Biochemist: The target is a 2Fe-2S ferredoxin-type domain-containing protein from Pseudomonadota: MRSPPVADDNTAFTVKLAQSGQSIEVPAGGTILFSLLEAGIEVPFSCGHGICGTCETEVVEGRPDHRDFILTDEEKAENKTIMICCSRSRTDKLVLDI

The starting antibody Fv is: VH: QVQLVQSGAEVKKPGASVKVSCKASGYTFTKFGIHWVRQAPGQGLEWMGWINTNSGDTNFAQIFQGRVTLTRDTSISTAYMDLNRLKSDDTAVYYCARGPLASGLYPLLLLSVWGAGTTVTVSS VL: DIQMTQSPSSLSASVGDRVTITCQASQDLIIGVNWYQQQPGKAPKLLIYDTIYYYTGVPSRFSGSGSGTDFTFTISSLQPEDIGTYYCQQGYDGMTFGGGTKLEIK

A model of the two together, with the target as the first chain:
């Protein structure tokens, strides 16, 4: 069981899709995953809660705010991938290899 | 603007069939799934099934297996729900609703946009 | 099939009251629940998804919490426009709605 997210201090940010060039806004109260799905972007997912790794996505630019239970502390520090179902961004913009 | 426009009310006799249409606009039809949910008078919401509008793949609630058929016509951005062998307890409002395009994996998730509903009355 | 047991089935409260609605799943939900509002004569609309997240335009007085089998929806300060019926929904295995909670203003 993943721990509940702490949502009170979340801020909105932009996700740019590296392959298409499209920009998607992620509201403070939402997730990357659902923001992409509502924009019609096909992404892999299964659990939706950061416990299975299916939503792991490469980060091209920006720094994730990691909230998953899959990546090790070392992997999180590398900022090479992100679990889009639960994680957010420390930077105003996050570029994903999608 | 994103919307789902449903066909008009239907009155049917027991044993008949009904076909309800759901026309999408304001978005790319094949990028989202369409679900069907019904609501009997004074009752709650009952999921019937969904269709992947891109592939045509479907899945149904067990109680509707064999009675419901879901189809779509991508050229006119329209989904259809056919319910056959109607009974009086099929009297309900039938909603179409938009959800994420399912990849064939769990979960089916959520229903972000809803049609206004189609009243189907089944009476002798 | 995953059953969703929602309570209470109805409630009446005053403007400004804190309102709590609960939903219990018949088995652990690895993903959370969604919450919908249905005003009289209208289609349902999505308010909260994956237990705690807000759909576009949803006021902050609405919130959700919970995990596993036990989920809660809260209105922190009831407003007149919040009347209607509220449904929880799981989409983990098939799709199942709770029985609904009809909310009225005293």

Structural biologist: Every structure and binding outcome here is a model's prediction, with nothing measured.

Biochemist: Numbering each chain sequentially, with H: for heavy, L: for light and no prefix for the target, what does H:Phe32→Leu + H:Pro107→Phe do?

Structural biologist: The model finds it far less likely to bind. In the parent, H:Phe32 in CDR-H1 rests against Glu38 and Gly40, while H:Pro107 in CDR-H3 grazes Phe45. The variant has no reliable pose to explain the loss.

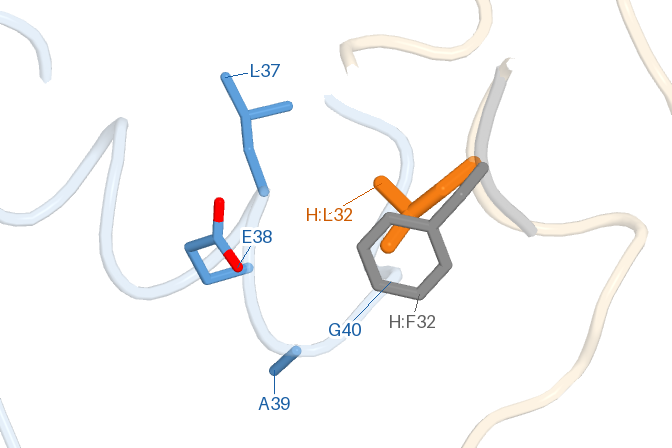
H:Phe32→Leu overlaid on the parent's pose near Glu38 and Gly40, with old side chains gray, new ones orange and target residues blue. Throughout, dashed lines are the polar contacts of just the one model drawn; the description keeps to bonds found in a majority of the models.

Biochemist: And H:Phe32→Leu + H:Pro107→Phe + H:Leu111→Val?

Structural biologist: This one is predicted more likely to bind and becomes the parent. H:Leu32 keeps only the Glu38 contact, and H:Phe107 brushes Ser46. The sole difference from the previous variant is H:Val111, which, like the leucine, makes no stable target contact. Its smaller, branched side chain may help CDR-H3 accommodate the other edits.

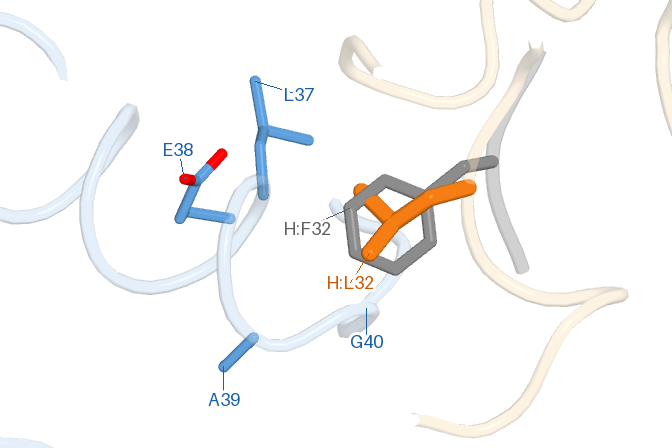
H:Phe32→Leu beside Leu37, Glu38 and Gly40.

Biochemist: What about H:Lys31→Gln + H:Leu108→Asp + L:Ile52→Phe?

Structural biologist: Binding becomes much less likely, by the model, with no dependable pose. In the parent, H:Lys31 meets Gly40, H:Leu108 meets Phe45, and L:Ile52 in CDR-L2 lies against Arg2, Pro4 and Pro5. Putting a charge beside Phe45 could be costly, though no edit is isolated.

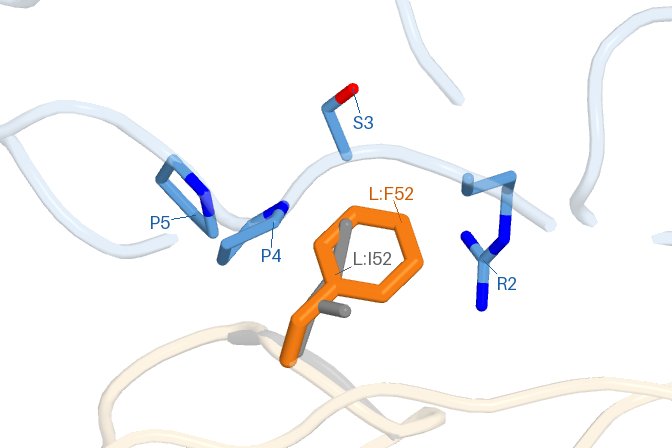
L:Ile52→Phe overlaid on the parent's pose near Arg2, Pro4 and Pro5.

Biochemist: How does L:Tyr53→Phe + L:Tyr54→Met fare in CDR-L2?

Structural biologist: It is less likely to bind, the model says. L:Phe53 still lies on Gly30 and Thr31, and L:Met54 retains the packing and backbone hydrogen bond with Gly29. These preserved contacts leave the drop unexplained.

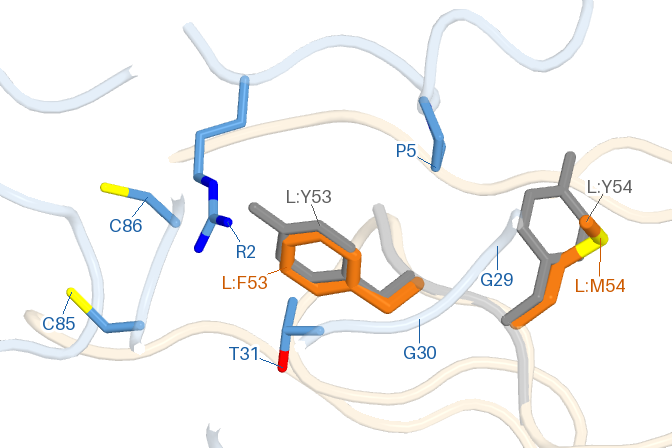
L:Tyr53→Phe + L:Tyr54→Met near Gly29, Gly30 and Thr31.

Biochemist: Next comes H:Arg98→His + L:Ile31→Ser + L:Tyr49→Phe.

Structural biologist: Predicted binding is far less likely, and no trustworthy pose emerges. The parent's H:Arg98 in CDR-H3 forms a salt bridge with Glu38, which a shorter, mostly neutral histidine would struggle to replace. Framework L:Tyr49 hydrogen-bonds to the Thr31 backbone, and phenylalanine lacks its hydroxyl. L:Ile31 has only glancing contacts.

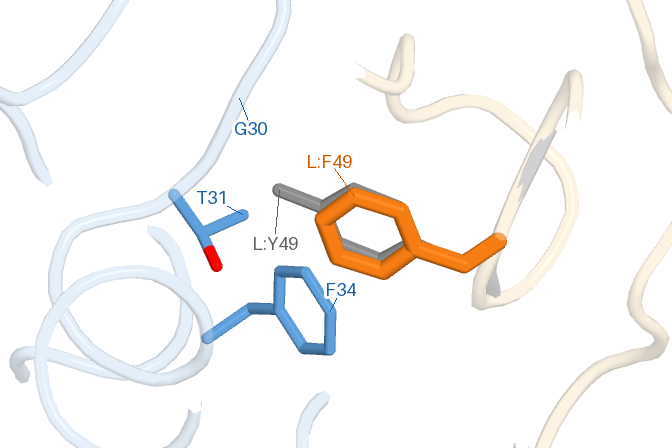
L:Tyr49→Phe overlaid on the parent's pose near Thr31 and Phe34.

Biochemist: What happens with L:Ile30→Val + L:Ile31→Ser in CDR-L1?

Structural biologist: The model rates it more likely to bind, so both edits carry forward. L:30 trades a backbone hydrogen bond with His49 for a faint touch. L:31 still skims Arg2 and His49 but leaves Cys47. Lost contacts hardly explain a gain, though smaller side chains may sit more easily at this edge.

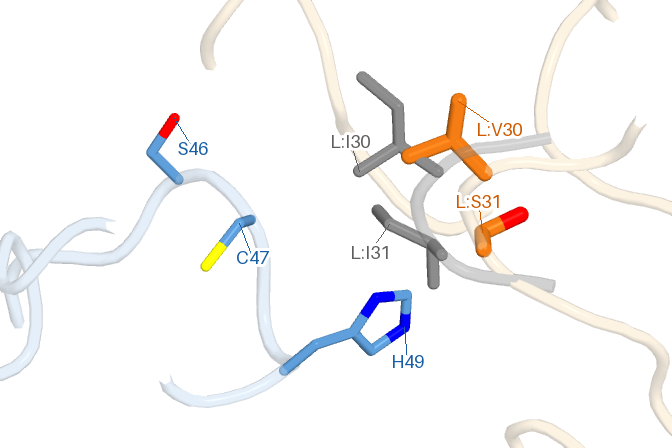
L:Ile30→Val + L:Ile31→Ser near Cys47 and His49.

Biochemist: And H:Leu105→Ser + L:Ile52→Thr?

Structural biologist: The predicted chance of binding is essentially unchanged, and the parent stays. H:Ser105 in CDR-H3 reaches Phe45, where the leucine had no stable contact, while L:Thr52 gives up isoleucine's packing on Pro4 and Pro5. The two may offset each other.

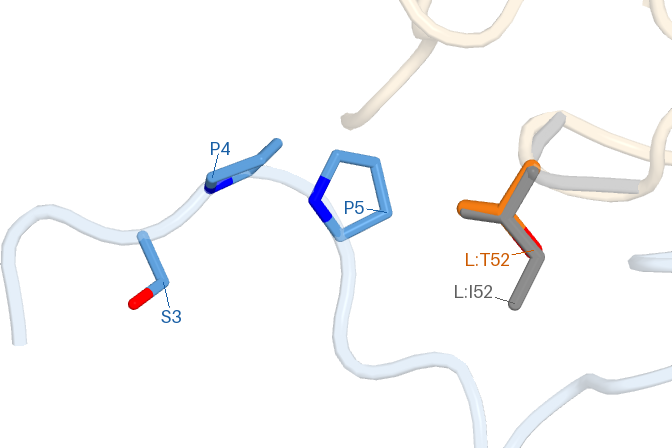
L:Ile52→Thr near Pro4 and Pro5.

Biochemist: What comes of H:Leu32→Asn + L:Tyr49→Val + L:Tyr55→Trp?

Structural biologist: A design much less likely to bind, by the model, and lacking a credible pose. In the parent, H:Leu32 rests on Glu38 and both tyrosines lie against Phe34, with L:Tyr49 hydrogen-bonding to Thr31 and L:Tyr55 to Glu38. Neither tyrosine's replacement has a hydroxyl, so the grip on this helix plausibly suffers.

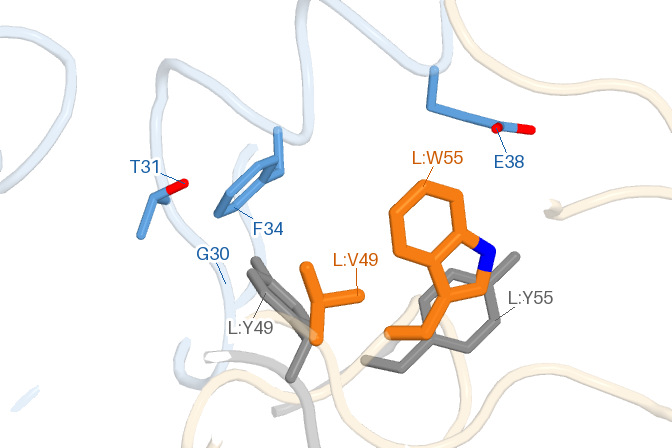
L:Tyr49→Val + L:Tyr55→Trp overlaid on the parent's pose near Thr31, Phe34 and Glu38.

Biochemist: How about L:Val30→Tyr + L:Tyr49→Phe?

Structural biologist: The model judges binding less likely. L:Tyr30 adds just a light touch on Cys47 to the one on His49. L:Phe49 keeps Phe34 and meets Gly30, but the Thr31 hydrogen bond is gone. That missing hydroxyl is a reasonable suspect, as is the extra bulk at L:30.

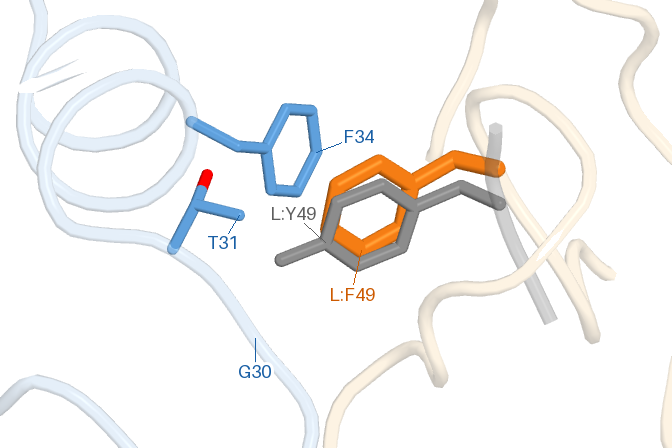
L:Tyr49→Phe near Gly30, Thr31 and Phe34.

Biochemist: Then L:Val30→Ile + L:Ser31→Ile + L:Ile52→Arg?

Structural biologist: Less likely to bind, in the prediction, and the pose moves. L:Ile30 still grazes His49, and L:Ile31 now packs against it with a backbone hydrogen bond. L:Arg52 loses Pro4 and Pro5, and its charge might be unwelcome near Arg2. Restoring the bulkier CDR-L1 could also contribute.

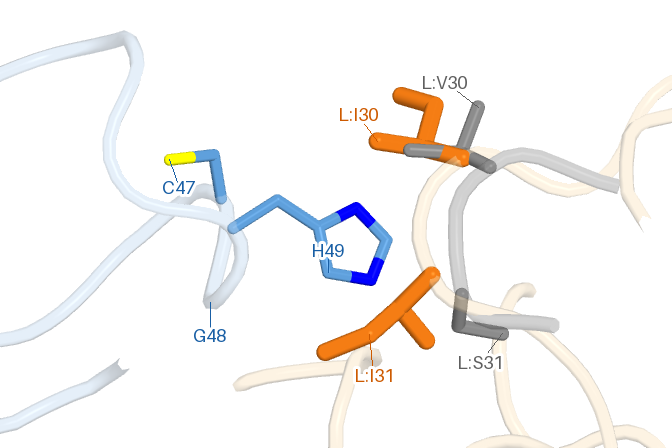
L:Val30→Ile + L:Ser31→Ile near Cys47 and His49.

Biochemist: What does H:Tyr106→Arg + L:Tyr54→Arg give?

Structural biologist: A lower likelihood of binding, according to the model. H:106 in CDR-H3 loses its slight contact with Ser46. L:Arg54 keeps the backbone bond to Gly29 and gains a salt bridge with Asp8, but no longer packs on Gly29, which L:Tyr53 now meets. An exposed salt bridge may be poor compensation for an aromatic ring.

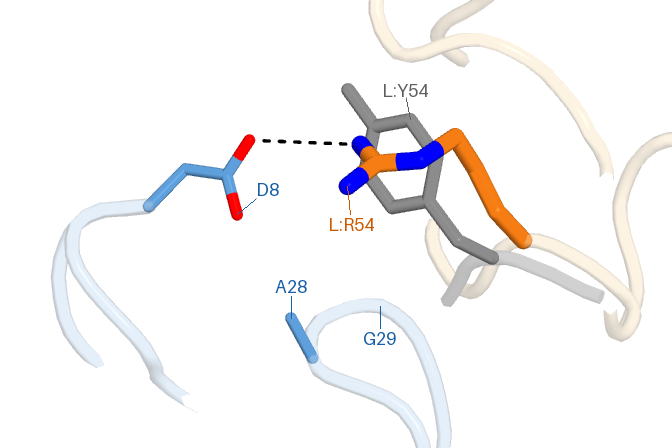
L:Tyr54→Arg near Asp8 and Gly29.

Biochemist: And H:Lys31→Thr + L:Tyr53→Trp?

Structural biologist: The model puts it about level with the parent, which is retained. H:Thr31 meets Gly40 as the lysine did. L:Trp53 spreads beyond Thr31 onto Pro5, Gly30 and Cys86, so there seems to be room for a larger ring, without evident benefit.

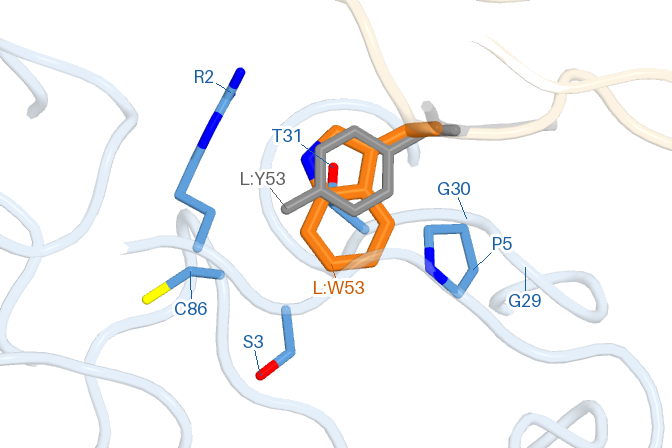
L:Tyr53→Trp near Pro5, Gly30, Thr31 and Cys86.

Biochemist: What of H:Leu105→Ser + H:Leu109→Arg, both in CDR-H3?

Structural biologist: Binding is more likely, by the model, making this the new parent. Neither position holds a stable target contact before or after, but neighboring H:Phe107 and H:Leu108 both gain packing on Leu33. Polar replacements may favor a loop shape that turns those hydrophobic neighbors toward the target. Neither edit appears alone, so the credit goes to the pair.

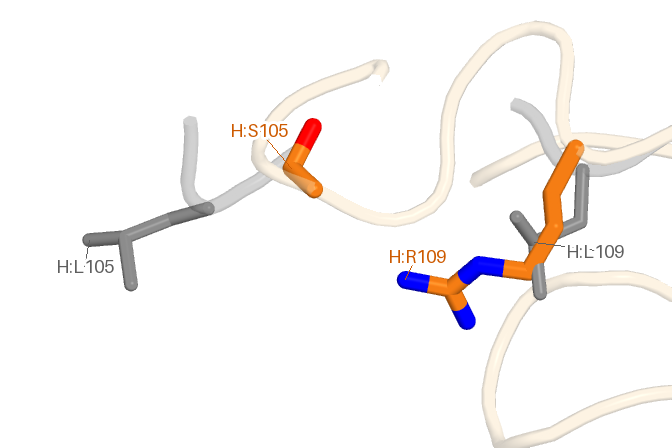
H:Leu105→Ser + H:Leu109→Arg, with no target residue near enough to be drawn.

Biochemist: How does H:Thr53→Ser + L:Asp50→Glu do?

Structural biologist: It is about as likely to bind as before, the model says, and is not kept. H:53 in CDR-H2 stays out of steady contact. In CDR-L2, the longer L:Glu50 loses aspartate's salt bridge and backbone bond with Arg2, and merely brushes His49, its former hydrogen-bond partner. New packing of H:Lys31 on Glu42 and L:Leu46 on Phe34 may compensate.

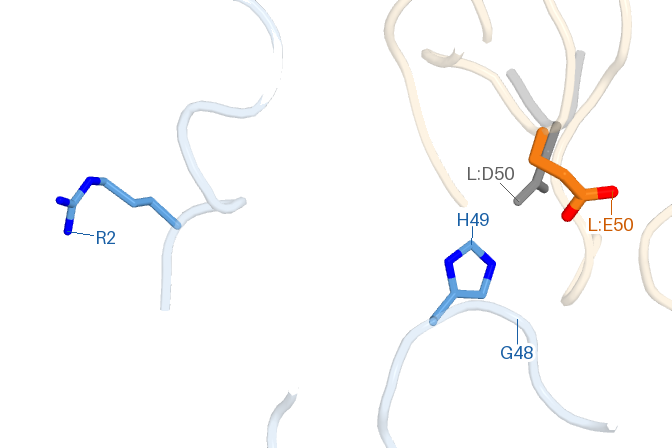
L:Asp50→Glu near Arg2 and His49.

Biochemist: And H:Leu32→Asn + L:Tyr54→Asn?

Structural biologist: The predicted likelihood of binding falls sharply, with no convincing pose. The parent's H:Leu32 rests on Glu38, while L:Tyr54 covers Pro5 and Gly29 and shares a backbone bond with the latter. Small, polar asparagines probably supply too little packing surface.

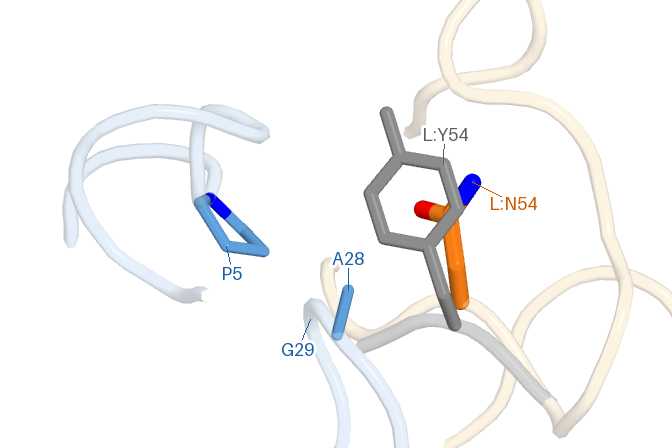
L:Tyr54→Asn overlaid on the parent's pose near Pro5 and Gly29.

Biochemist: What about H:Arg98→Tyr + L:Thr56→Glu?

Structural biologist: By the model it is far less likely to bind, and its pose is unresolved. Tyrosine cannot reproduce H:Arg98's salt bridge with Glu38. Since L:Thr56 in CDR-L2 only skims Pro27, losing the arginine is the likelier cause, though the added negative charge could matter.

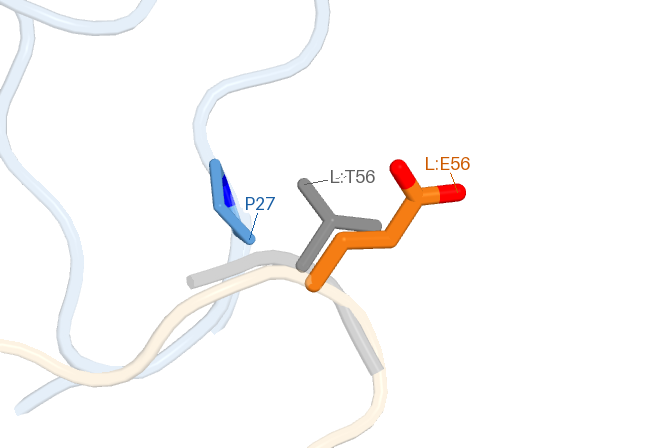
L:Thr56→Glu overlaid on the parent's pose near Pro27.

Biochemist: Which design comes out best overall?

Structural biologist: The one carrying H:Phe32→Leu + H:Leu105→Ser + H:Pro107→Phe + H:Leu109→Arg + H:Leu111→Val + L:Ile30→Val + L:Ile31→Ser. It is predicted far more likely to bind than the start, with moderate confidence in the interface. Its sequence is: VH: QVQLVQSGAEVKKPGASVKVSCKASGYTFTKLGIHWVRQAPGQGLEWMGWINTNSGDTNFAQIFQGRVTLTRDTSISTAYMDLNRLKSDDTAVYYCARGPLASGSYFLRLVSVWGAGTTVTVSS VL: DIQMTQSPSSLSASVGDRVTITCQASQDLVSGVNWYQQQPGKAPKLLIYDTIYYYTGVPSRFSGSGSGTDFTFTISSLQPEDIGTYYCQQGYDGMTFGGGTKLEIK

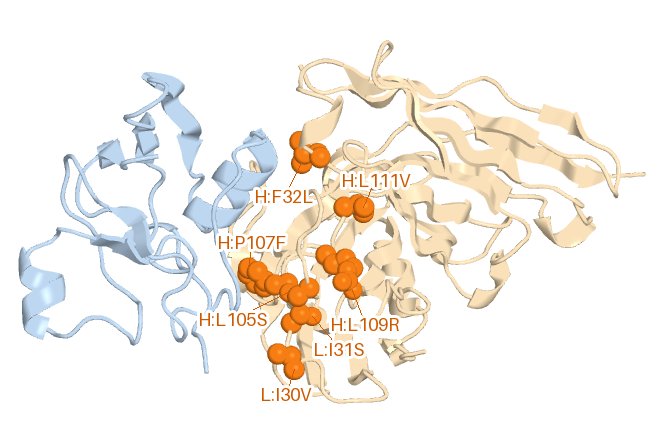
The whole final complex, with the target pale blue, the binder pale orange and side chains that differ from the start as orange spheres.

Biochemist: So what does this target want from a binder?

Structural biologist: The predictions favor hydrophobic cover for the helix bearing Leu33, Phe34 and Leu37, supplied by H:Pro100, H:Phe107, H:Leu108 and H:Leu110, with H:Phe107 also reaching Phe45. Glu38 takes a positive partner in H:Arg98, hydrogen bonds from H:Ser112 and L:Tyr55, and packing from H:Leu32. L:Tyr49 offers a ring to Phe34 and a hydroxyl to the Thr31 backbone, while L:Tyr54 lies over Pro5 and Gly29.

Around that core, they favor small side chains at L:30 and L:31, valine at H:111, and polar residues at H:105 and H:109. L:Asp50 pairs with Arg2 and His49, though glutamate appears tolerated there, as does tryptophan at L:53.

They argue against replacing H:Arg98, L:Tyr49 or L:Tyr54, and against asparagine at H:32 or aspartate at H:108. Each warning is an inference from steps that combine several edits.